A glutamate on a strand near the target's C-terminus stands out at this site, hydrogen-bonding to the backbone of a nanobody's CDR2 loop. The target is a CENP-V/GFA domain-containing protein from Vibrionales, possibly just one domain of it.

Target sequence: MTNIIHTGECACGLVQLRCKDEPLRTSICHCFECQKRTGSVFGVQAKFDKEQVILDGDTTNYTRISDDGNEVKYEFCPACGTTMRLLLSTAPEIVVVPVGIFNNTEFHEPKVSIYEQRKHGWVSFECTMEHIQ

Starting nanobody: EVQLQASGGGLVQPGGSLRLSCAASGITLSDTEPSWYRQAPGKQREVVATILPLGITDYQDSVEGRFTISRDMAKNTVYLQMNSLKPEDTAVYFCNAFEIKPDFRLYWGQGTQVTVSS

Structure prediction before any mutation:
């Protein structure tokens, strides 16, 4: 195994993120909160152990409360609005990173697609995944 | 109350085998992503193996081909079969389960010591 660094950046370049080694998993989430966060029809995120991830630059954040009373924090660039990572109060040992910031079309393809009862019907994927409602 | 109870660790000679078990109560493993992690003294905790809710598995390169993650849904238990053990596999092994619905929630089991030494 090589020591790989994945570098991501916000749209304006003021916030950068470095991830050491491979993610635990890349996943697709169709839940409405991921749709709202992205302004698109799903989110694609990579999960890392928190110690794999270093963020450089200043972020601001938005914290939402889930139906079960748990916090989800979005850290984003205050200048351009790009979400750099998500933090989960129920899983503080991991950091969730939107894949799009890596500027890498060869980044790890997703292995799971969740909340598919909310997937837009015109969307299909070429990769082999577990499909979870 | 959710509990993950890991067991099966011990002392084994190089080339030997061990089977770790992680029994879950208070949560049904079918909608979780169970993983085995390990942490050697002075090192960061690292993921060793993961099994997705419908059965796809993923392994750290250093253990692929030697370790097998599996589960028994009737017993609500996840396993790690460790073959061809090496001294560098010596660590405390932890299981966890990542519940992806309704909220993302991570549950950890207690660690079990694996020592590979002659």
């Amino acid at each position: 195994m090589t020591n790989i660094i994945h570098t991501g950046e916000c749209a304006c370049g003021l916030v950068q993120l470095r991830c050491k080694d491979e993610p635990l998993r890349t996943s697709i989430c169709h839940c409405f909160e991921c749709q709202k966060r992205t302004g698109s029809v799903f989110g694609v995120q990579a999960k890392f152990d928190k110690e794999q991830v270093i963020l450089d630059g200043d972020t601001t954040n938005y914290t939402r409360i889930s139906d079960d009373g748990n916090e989800v924090k979005y850290e984003f660039c205050p200048a351009c609005g790009t979400t750099m990572r998500l933090l989960l109060s129920t899983a503080p040992e991991i950091v969730v990173v939107p894949v799009g910031i890596f500027n890498n079309t060869e980044f790890h393809e997703p292995k799971v697609s969740i909340y598919e009862q909310r997937k837009h019907g015109w969307v299909s994927f070429e990769c082999t995944m577990e499909h979870i409602q | 109350e959710v509990q993950l109870q890991a067991s099966g660790g011990g002392l084994v000679q190089p080339g030997g085998s061990l089977r770790l078990s992680c029994a879950a109560s208070g949560i049904t493993l079918s909608d979780t992503e169970p993983s085995w992690y390990r942490q050697a003294p002075g090192k960061q905790r690292e993921v060793v193996a993961t099994i997705l809710p419908l059965g796809i598995t993923d392994y750290q390169d250093s253990v692929e081909g030697r370790f097998t993650i599996s589960r028994d849904m009737a017993k609500n238990t996840v396993y790690l079969q460790m073959n061809s053990l090496k001294p560098e596999d010596t660590a405390v092994y932890f299981c966890n389960a990542f519940e992806i619905k309704p909220d993302f929630r991570l549950y950890w089991g207690q660690g079990t010591q694996v020592t590979v030494s002659s």

Nothing here has been measured: every structure and binding outcome is a prediction. Numbering runs sequentially along each chain, not by an antibody scheme. Each design alters the parent, the best nanobody so far.

## Design 1: Leu52Ile

Q: The binder's Leu52, in CDR2, rests against the target's Arg25, Lys111 and Glu130. How does Leu52Ile affect predicted recognition?

A: It suffers badly, and no reliable binding pose emerges. Isoleucine branches closer to the backbone and may fit poorly among these long side chains.

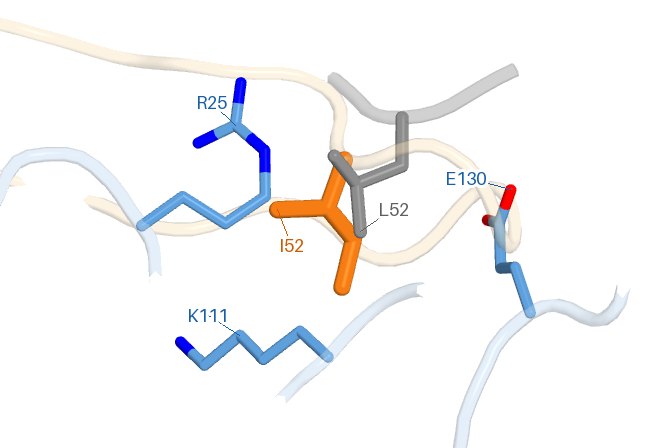
Leu52Ile (old side chain gray, new orange) is laid onto the parent's pose beside target Arg25, Lys111 and Glu130 (blue). In every panel, a dashed line is a polar contact in that particular model; some don't hold up in repeat predictions, and the text doesn't count them.

## Design 2: Phe98Val

Q: In CDR3, Phe98 lies against the target's Lys47 and Ile94. Would you expect Phe98Val to help engagement?

A: No, it should hinder it severely. The complex cannot be modelled with confidence, perhaps because valine is too short to cover what the ring did.

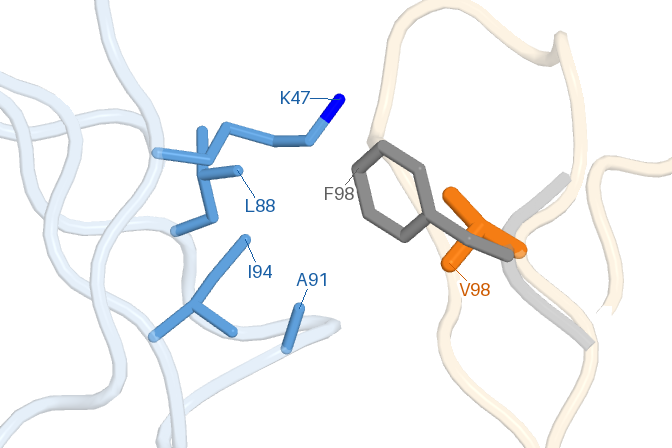
Phe98Val is overlaid on the parent's pose near target Lys47, Leu88, Ala91 and Ile94.

## Design 3: Phe104Gly

Q: CDR3's Phe104 contacts the target's Leu88 and Ile114, and its backbone hydrogen-bonds to Thr90. Does Phe104Gly weaken or strengthen the modelled grip?

A: It strengthens it, and this becomes the parent. The backbone bond survives, and the loop seems to resettle. The binder's Lys101 leaves target Tyr115 and Gln133 for a salt bridge with Asp68, while its Pro102 reaches Cys29 and its Phe98 reaches Ala91. That rearrangement may outweigh the lost ring.

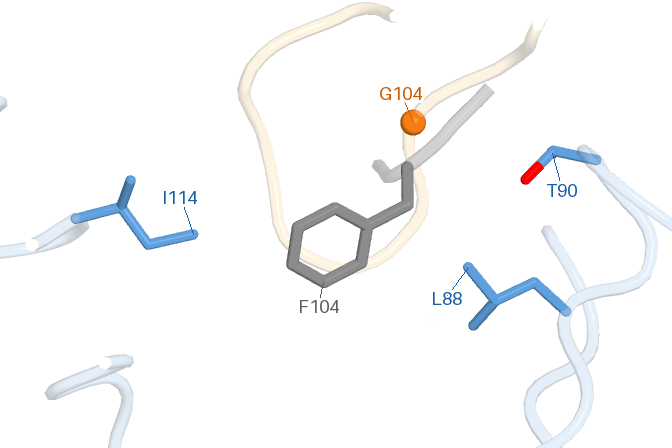
Phe104Gly is shown with target Leu88, Thr90 and Ile114.

## Design 4: Lys101Thr

Q: The binder's Lys101 now pairs with target Asp68. Is Lys101Thr likely to gain or lose affinity?

A: It is predicted to lose a great deal. Threonine only grazes target Ile114, and the binder's Leu106 loses its backbone bond to Thr90. Lysine's reach, charge or both probably matter.

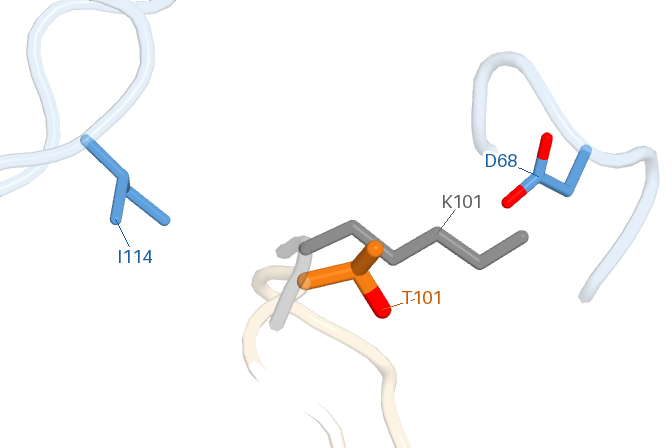
Lys101Thr is shown with target Asp68 and Ile114.

## Design 5: Arg105Thr

Q: Arg105, in CDR3, leans on the target's Thr90. Is Arg105Thr predicted to be a stronger binder?

A: No, it should bind about as well, so the parent stays. Threonine hardly reaches Thr90, suggesting that this side-chain contact contributes little.

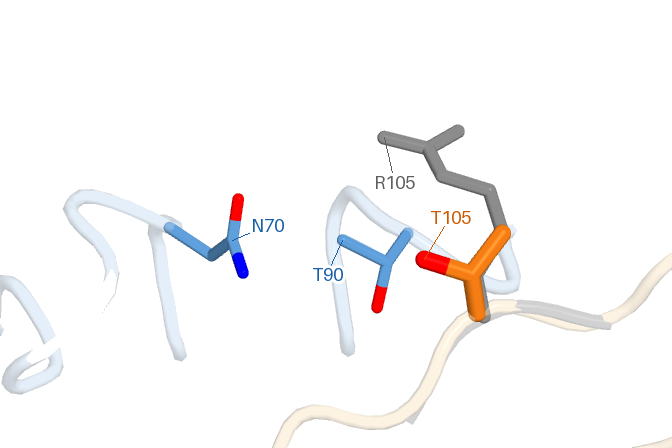
Arg105Thr is shown with target Asn70 and Thr90.

## Design 6: Asp103Arg and Arg105Lys

Q: CDR3's Asp103 hydrogen-bonds to target Ser66, Asn70 and, through its backbone, Thr90, but sits near the like-charged Asp68. The binder's Arg105 also touches Thr90. Do Asp103Arg and Arg105Lys cost any predicted binding?

A: Yes, a lot, leaving no trustworthy pose. Reversing the charge looks attractive, but arginine may be unable to replace aspartate's short-range hydrogen bonds. Neither change is tested alone.

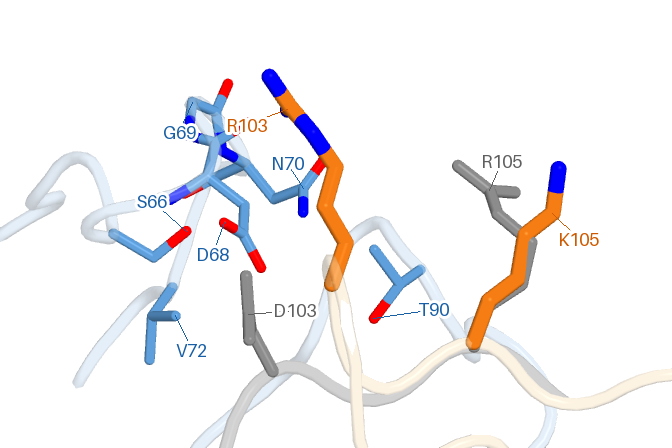
Asp103Arg and Arg105Lys are laid onto the parent's pose near target Ser66, Asp68, Asn70 and Thr90.

## Design 7: Leu54Tyr and Gly55His

Q: CDR2's Leu54 and Gly55 both make backbone hydrogen bonds to target Glu130, which the leucine also rests against. What do Leu54Tyr and Gly55His do to modelled recognition?

A: It deteriorates sharply, and the binder's placement becomes uncertain. Glycine permits backbone angles that other residues resist, so the turn may distort, though either change could be responsible.

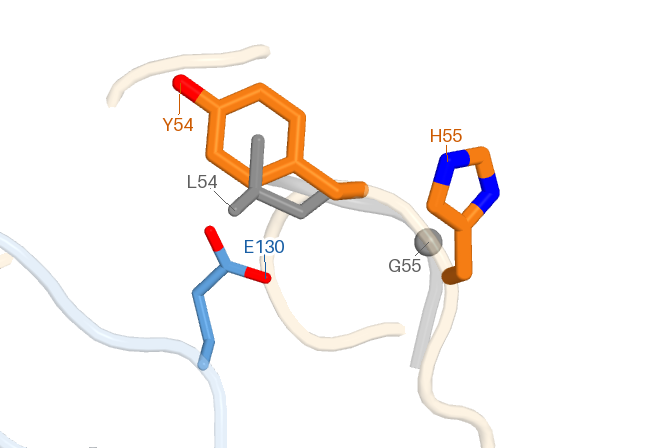
Leu54Tyr and Gly55His are shown with target Glu130.

## Design 8: Asp103Asn and Arg105Leu

Q: The binder's Asp103 still bonds to target Ser66 and Asn70 near Asp68, and its Arg105 touches Thr90. Would you expect Asp103Asn with Arg105Leu to help engagement?

A: No, it should be much poorer, with no dependable pose. Asparagine removes the like charge while keeping a similar shape, so the parent's contacts do not readily explain this.

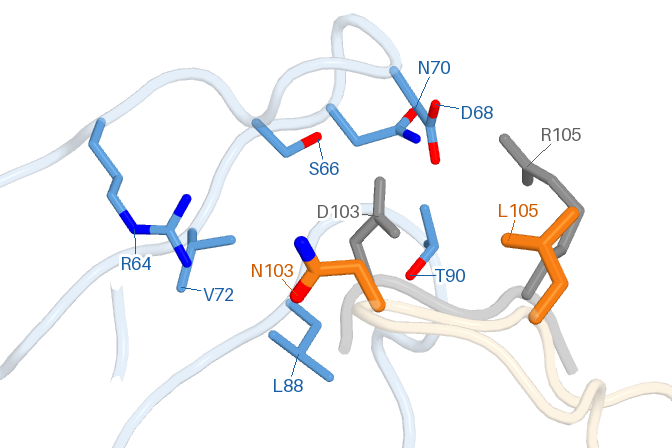
Asp103Asn and Arg105Leu are shown with target residues including Ser66, Asp68, Asn70 and Thr90.

## Design 9: Lys101Ile

Q: The parent's Lys101 forms a salt bridge with target Asp68. Does Lys101Ile weaken or strengthen the predicted grip?

A: It weakens it greatly, and no convincing complex forms. Like threonine, isoleucine is shorter, branched and uncharged, which again suggests a need for length or positive charge.

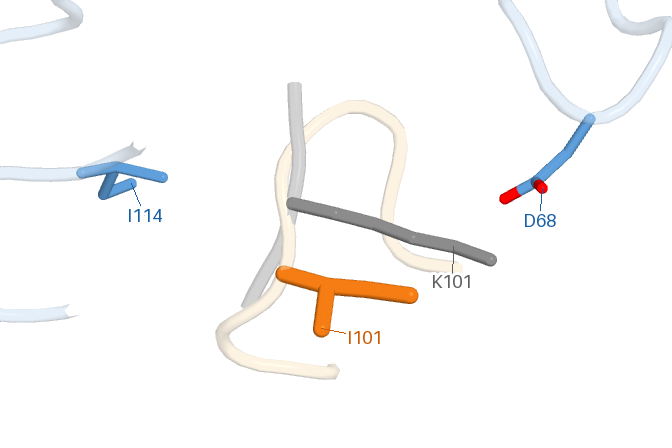
Lys101Ile is shown with target Asp68 and Ile114.

## Design 10: Ile100Leu

Q: CDR3's Ile100 sits against target Ile132. Is Ile100Leu likely to gain or lose affinity?

A: Likely neither; predicted affinity holds, and the parent stays. Leucine just brushes target Val112 and Ile114, while the binder's Leu52 picks up Val112 and its Leu106 picks up Glu93. Either isomer seems acceptable.

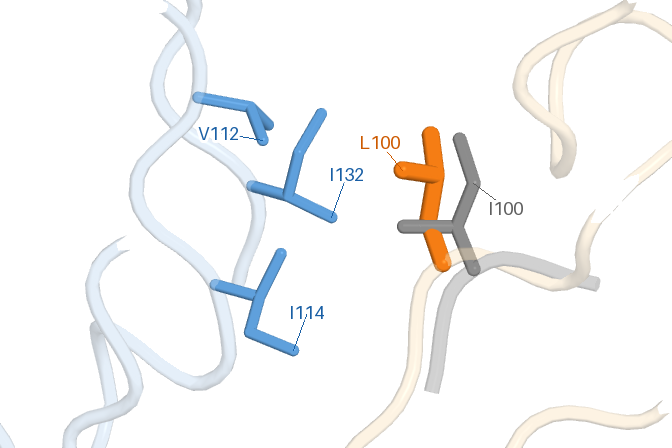
Ile100Leu is shown with target Val112, Ile114 and Ile132.

## Design 11: Thr50Glu

Q: CDR2's Thr50 makes only glancing contact with target Arg25. Is Thr50Glu a stronger binder in the model?

A: No, it is weaker. Glutamate forms salt bridges with target Arg25 and Lys111, but the binder's contacts with Leu24, Met129 and Ala91 disappear. Those losses, and the cost of stripping water from a charge, may exceed the gain.

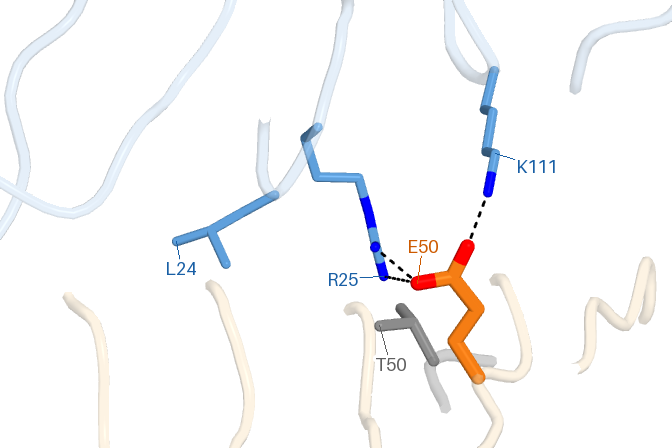
Thr50Glu is shown with target Leu24, Arg25 and Lys111.

## Design 12: Asp103Phe

Q: The binder's Asp103 hydrogen-bonds to target Ser66, Asn70 and Thr90, close to Asp68. Does Asp103Phe cost any predicted binding?

A: Yes, binding is expected to fall. The ring settles against target Ser66, Val72 and Leu88, and the backbone bond to Thr90 remains. Hydrophobic contact apparently does not repay the lost polar bonds.

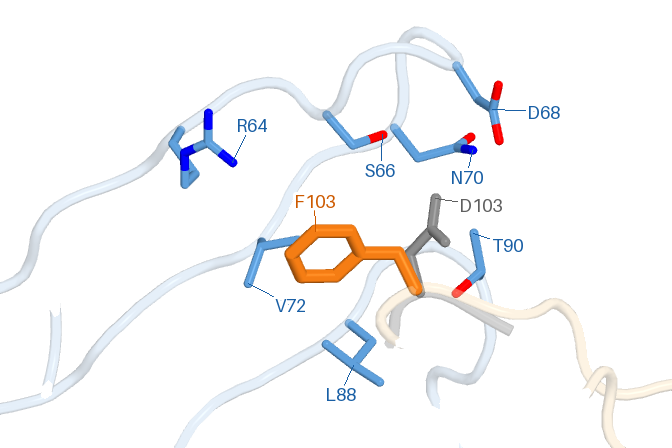
Asp103Phe is shown with target residues including Ser66, Asn70, Val72, Leu88 and Thr90.

## Design 13: Ile56Thr and Pro102Gly

Q: CDR2's Ile56 touches target Met129 and Glu130, bonding to the latter through its backbone. CDR3's Pro102 lies against target Cys29, Cys31, Ile114 and Tyr115. How do Ile56Thr and Pro102Gly affect predicted recognition?

A: It improves, and both enter the parent. Thr56 adds a hydrogen bond to Glu130, and Gly102's backbone bonds to Tyr115. In the framework, Tyr37 now bonds to target Asp49 and Gln44 meets Glu51. The binder's Lys101 trades Asp68 for Tyr115, so that salt bridge is dispensable here. The new hydrogen bonds may explain the gain, but neither change can take sole credit.

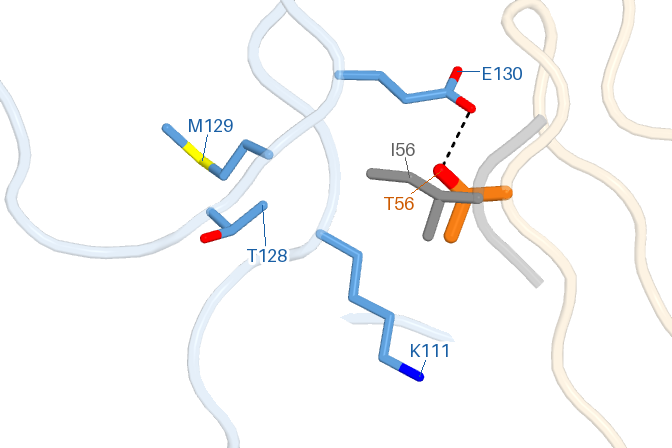
Ile56Thr is shown with target Lys111, Thr128, Met129 and Glu130.

## Design 14: Pro53Gly and Asp103Trp

Q: CDR2's Pro53 rests on target Ile132, while the binder's Asp103 bonds to Ser66, Asn70 and Thr90. Would you expect Pro53Gly with Asp103Trp to help engagement?

A: No, it should suffer heavily, and the pose becomes unreliable. Glycine may loosen CDR2, tryptophan may crowd aspartate's place, or both.

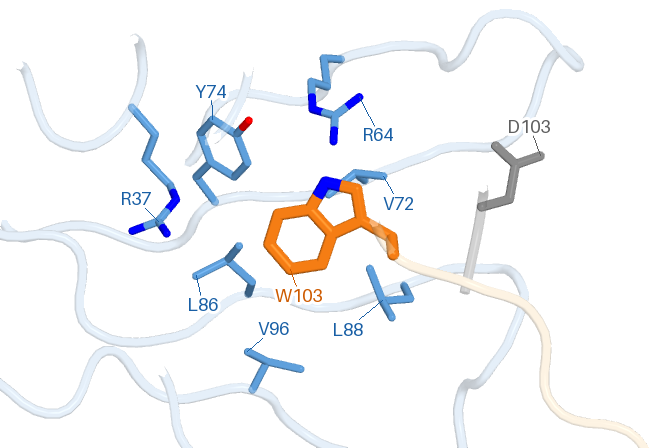
Asp103Trp is overlaid on the parent's pose among target residues including Arg64, Val72, Tyr74 and Leu88.

## Design 15: Gly104Tyr

Q: The binder's Gly104 offers only a backbone bond to target Thr90. Does Gly104Tyr weaken or strengthen the computed grip?

A: It strengthens it, giving a new parent. Tyrosine keeps that bond and adds contact with target Leu88, although the binder's Asp103 eases away from Asn70. Why does a ring help where removing one helped before? The hydroxyl may matter, or Gly102 may let the loop seat a ring better; these designs cannot distinguish the two.

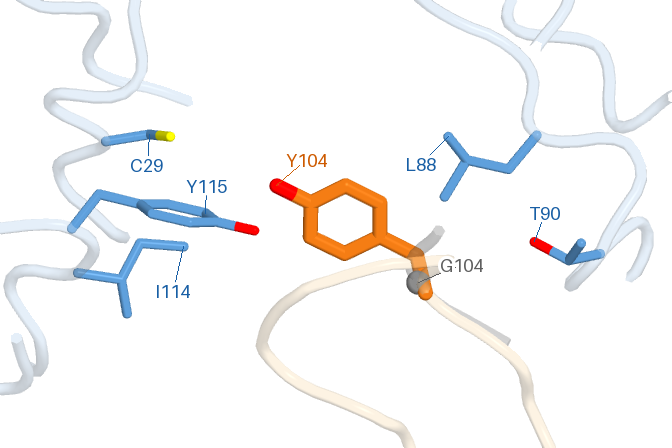
Gly104Tyr is shown with target Cys29, Leu88, Thr90, Ile114 and Tyr115.

## Design 16: Gly102Ala and Tyr104Thr

Q: The binder's Gly102 bonds to target Tyr115, and its Tyr104 contacts Leu88 and bonds to Thr90. With Gly102Ala and Tyr104Thr, is affinity likely to rise or fall?

A: It is predicted to fall steeply. Both backbone bonds persist and alanine touches Tyr115, but threonine misses Leu88. Farther away, the binder's Glu33 loses its salt bridge to target Lys47, and its Tyr37 lets go of Asp49. Either change might be shifting the whole binder.

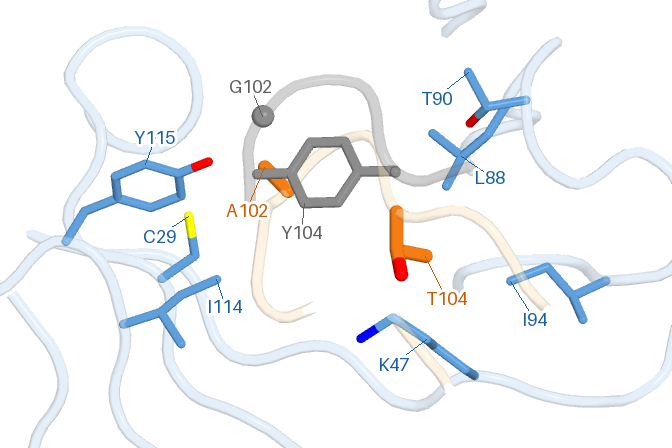
Gly102Ala and Tyr104Thr are shown with target residues including Leu88, Thr90 and Tyr115.

## Design 17: Glu33Trp and Leu52Val

Q: CDR1's Glu33 forms salt bridges with target Arg25 and Lys47, and the binder's Leu52 touches Lys111 and Glu130. Do Glu33Trp and Leu52Val give a stronger predicted binder?

A: No, a far weaker one, without a credible pose. Tryptophan cannot form those salt bridges, and valine branches early, as isoleucine does. Either could be enough.

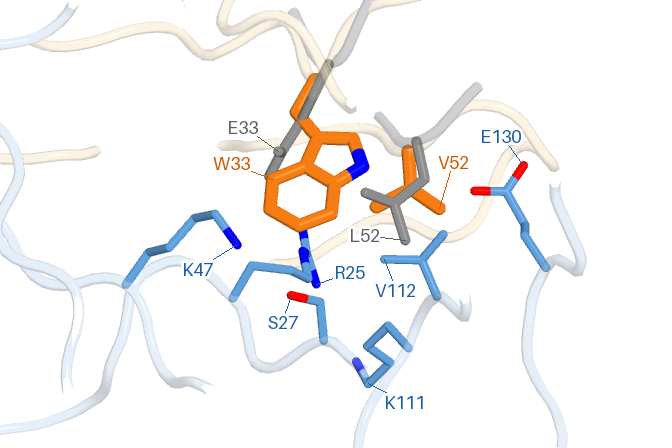
Glu33Trp and Leu52Val are shown with target residues including Arg25, Lys47, Lys111 and Glu130.

## What the target asks of a binder

Design 15 is the best overall, carrying Ile56Thr, Pro102Gly and Phe104Tyr. It is predicted to bind far better than the start, with a confidently modelled interface.

Its sequence: EVQLQASGGGLVQPGGSLRLSCAASGITLSDTEPSWYRQAPGKQREVVATILPLGTTDYQDSVEGRFTISRDMAKNTVYLQMNSLKPEDTAVYFCNAFEIKGDYRLYWGQGTQVTVSS

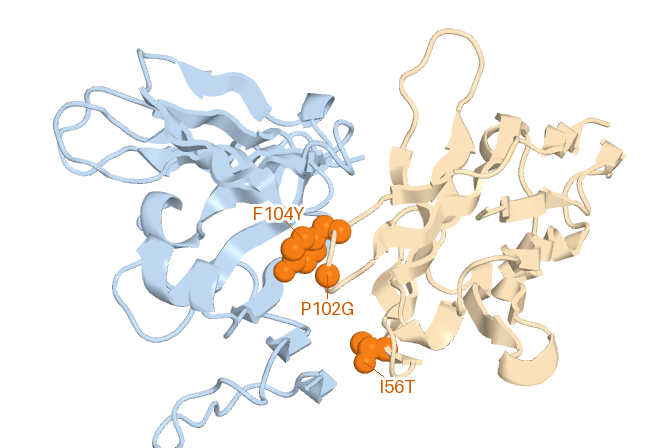
The final complex shows the target in pale blue, the binder in pale orange and the side chains that differ from the start as orange spheres.

The predictions favor a binder anchored by backbone hydrogen bonds, from positions 54 to 56 to target Glu130, from 102 to Tyr115, and from 103, 104 and 106 to Thr90. Around these anchors, they favor leucine at 52, phenylalanine at 98 over target Lys47 and Ile94, a long, positive lysine at 101, aspartate at 103 despite nearby Asp68, and tyrosine at 104 against Leu88.

Paired changes give less certain support to threonine at 56, glycine at 102, the Pro53-Leu54-Gly55 turn, and Glu33 facing target Arg25 and Lys47. Position 100 tolerates leucine, and 105 tolerates threonine.

The predictions argue against the early-branching residues tried at 52, 98 and 101, bulky residues at 103, and glutamate at 50, where even new salt bridges leave modelled binding weaker.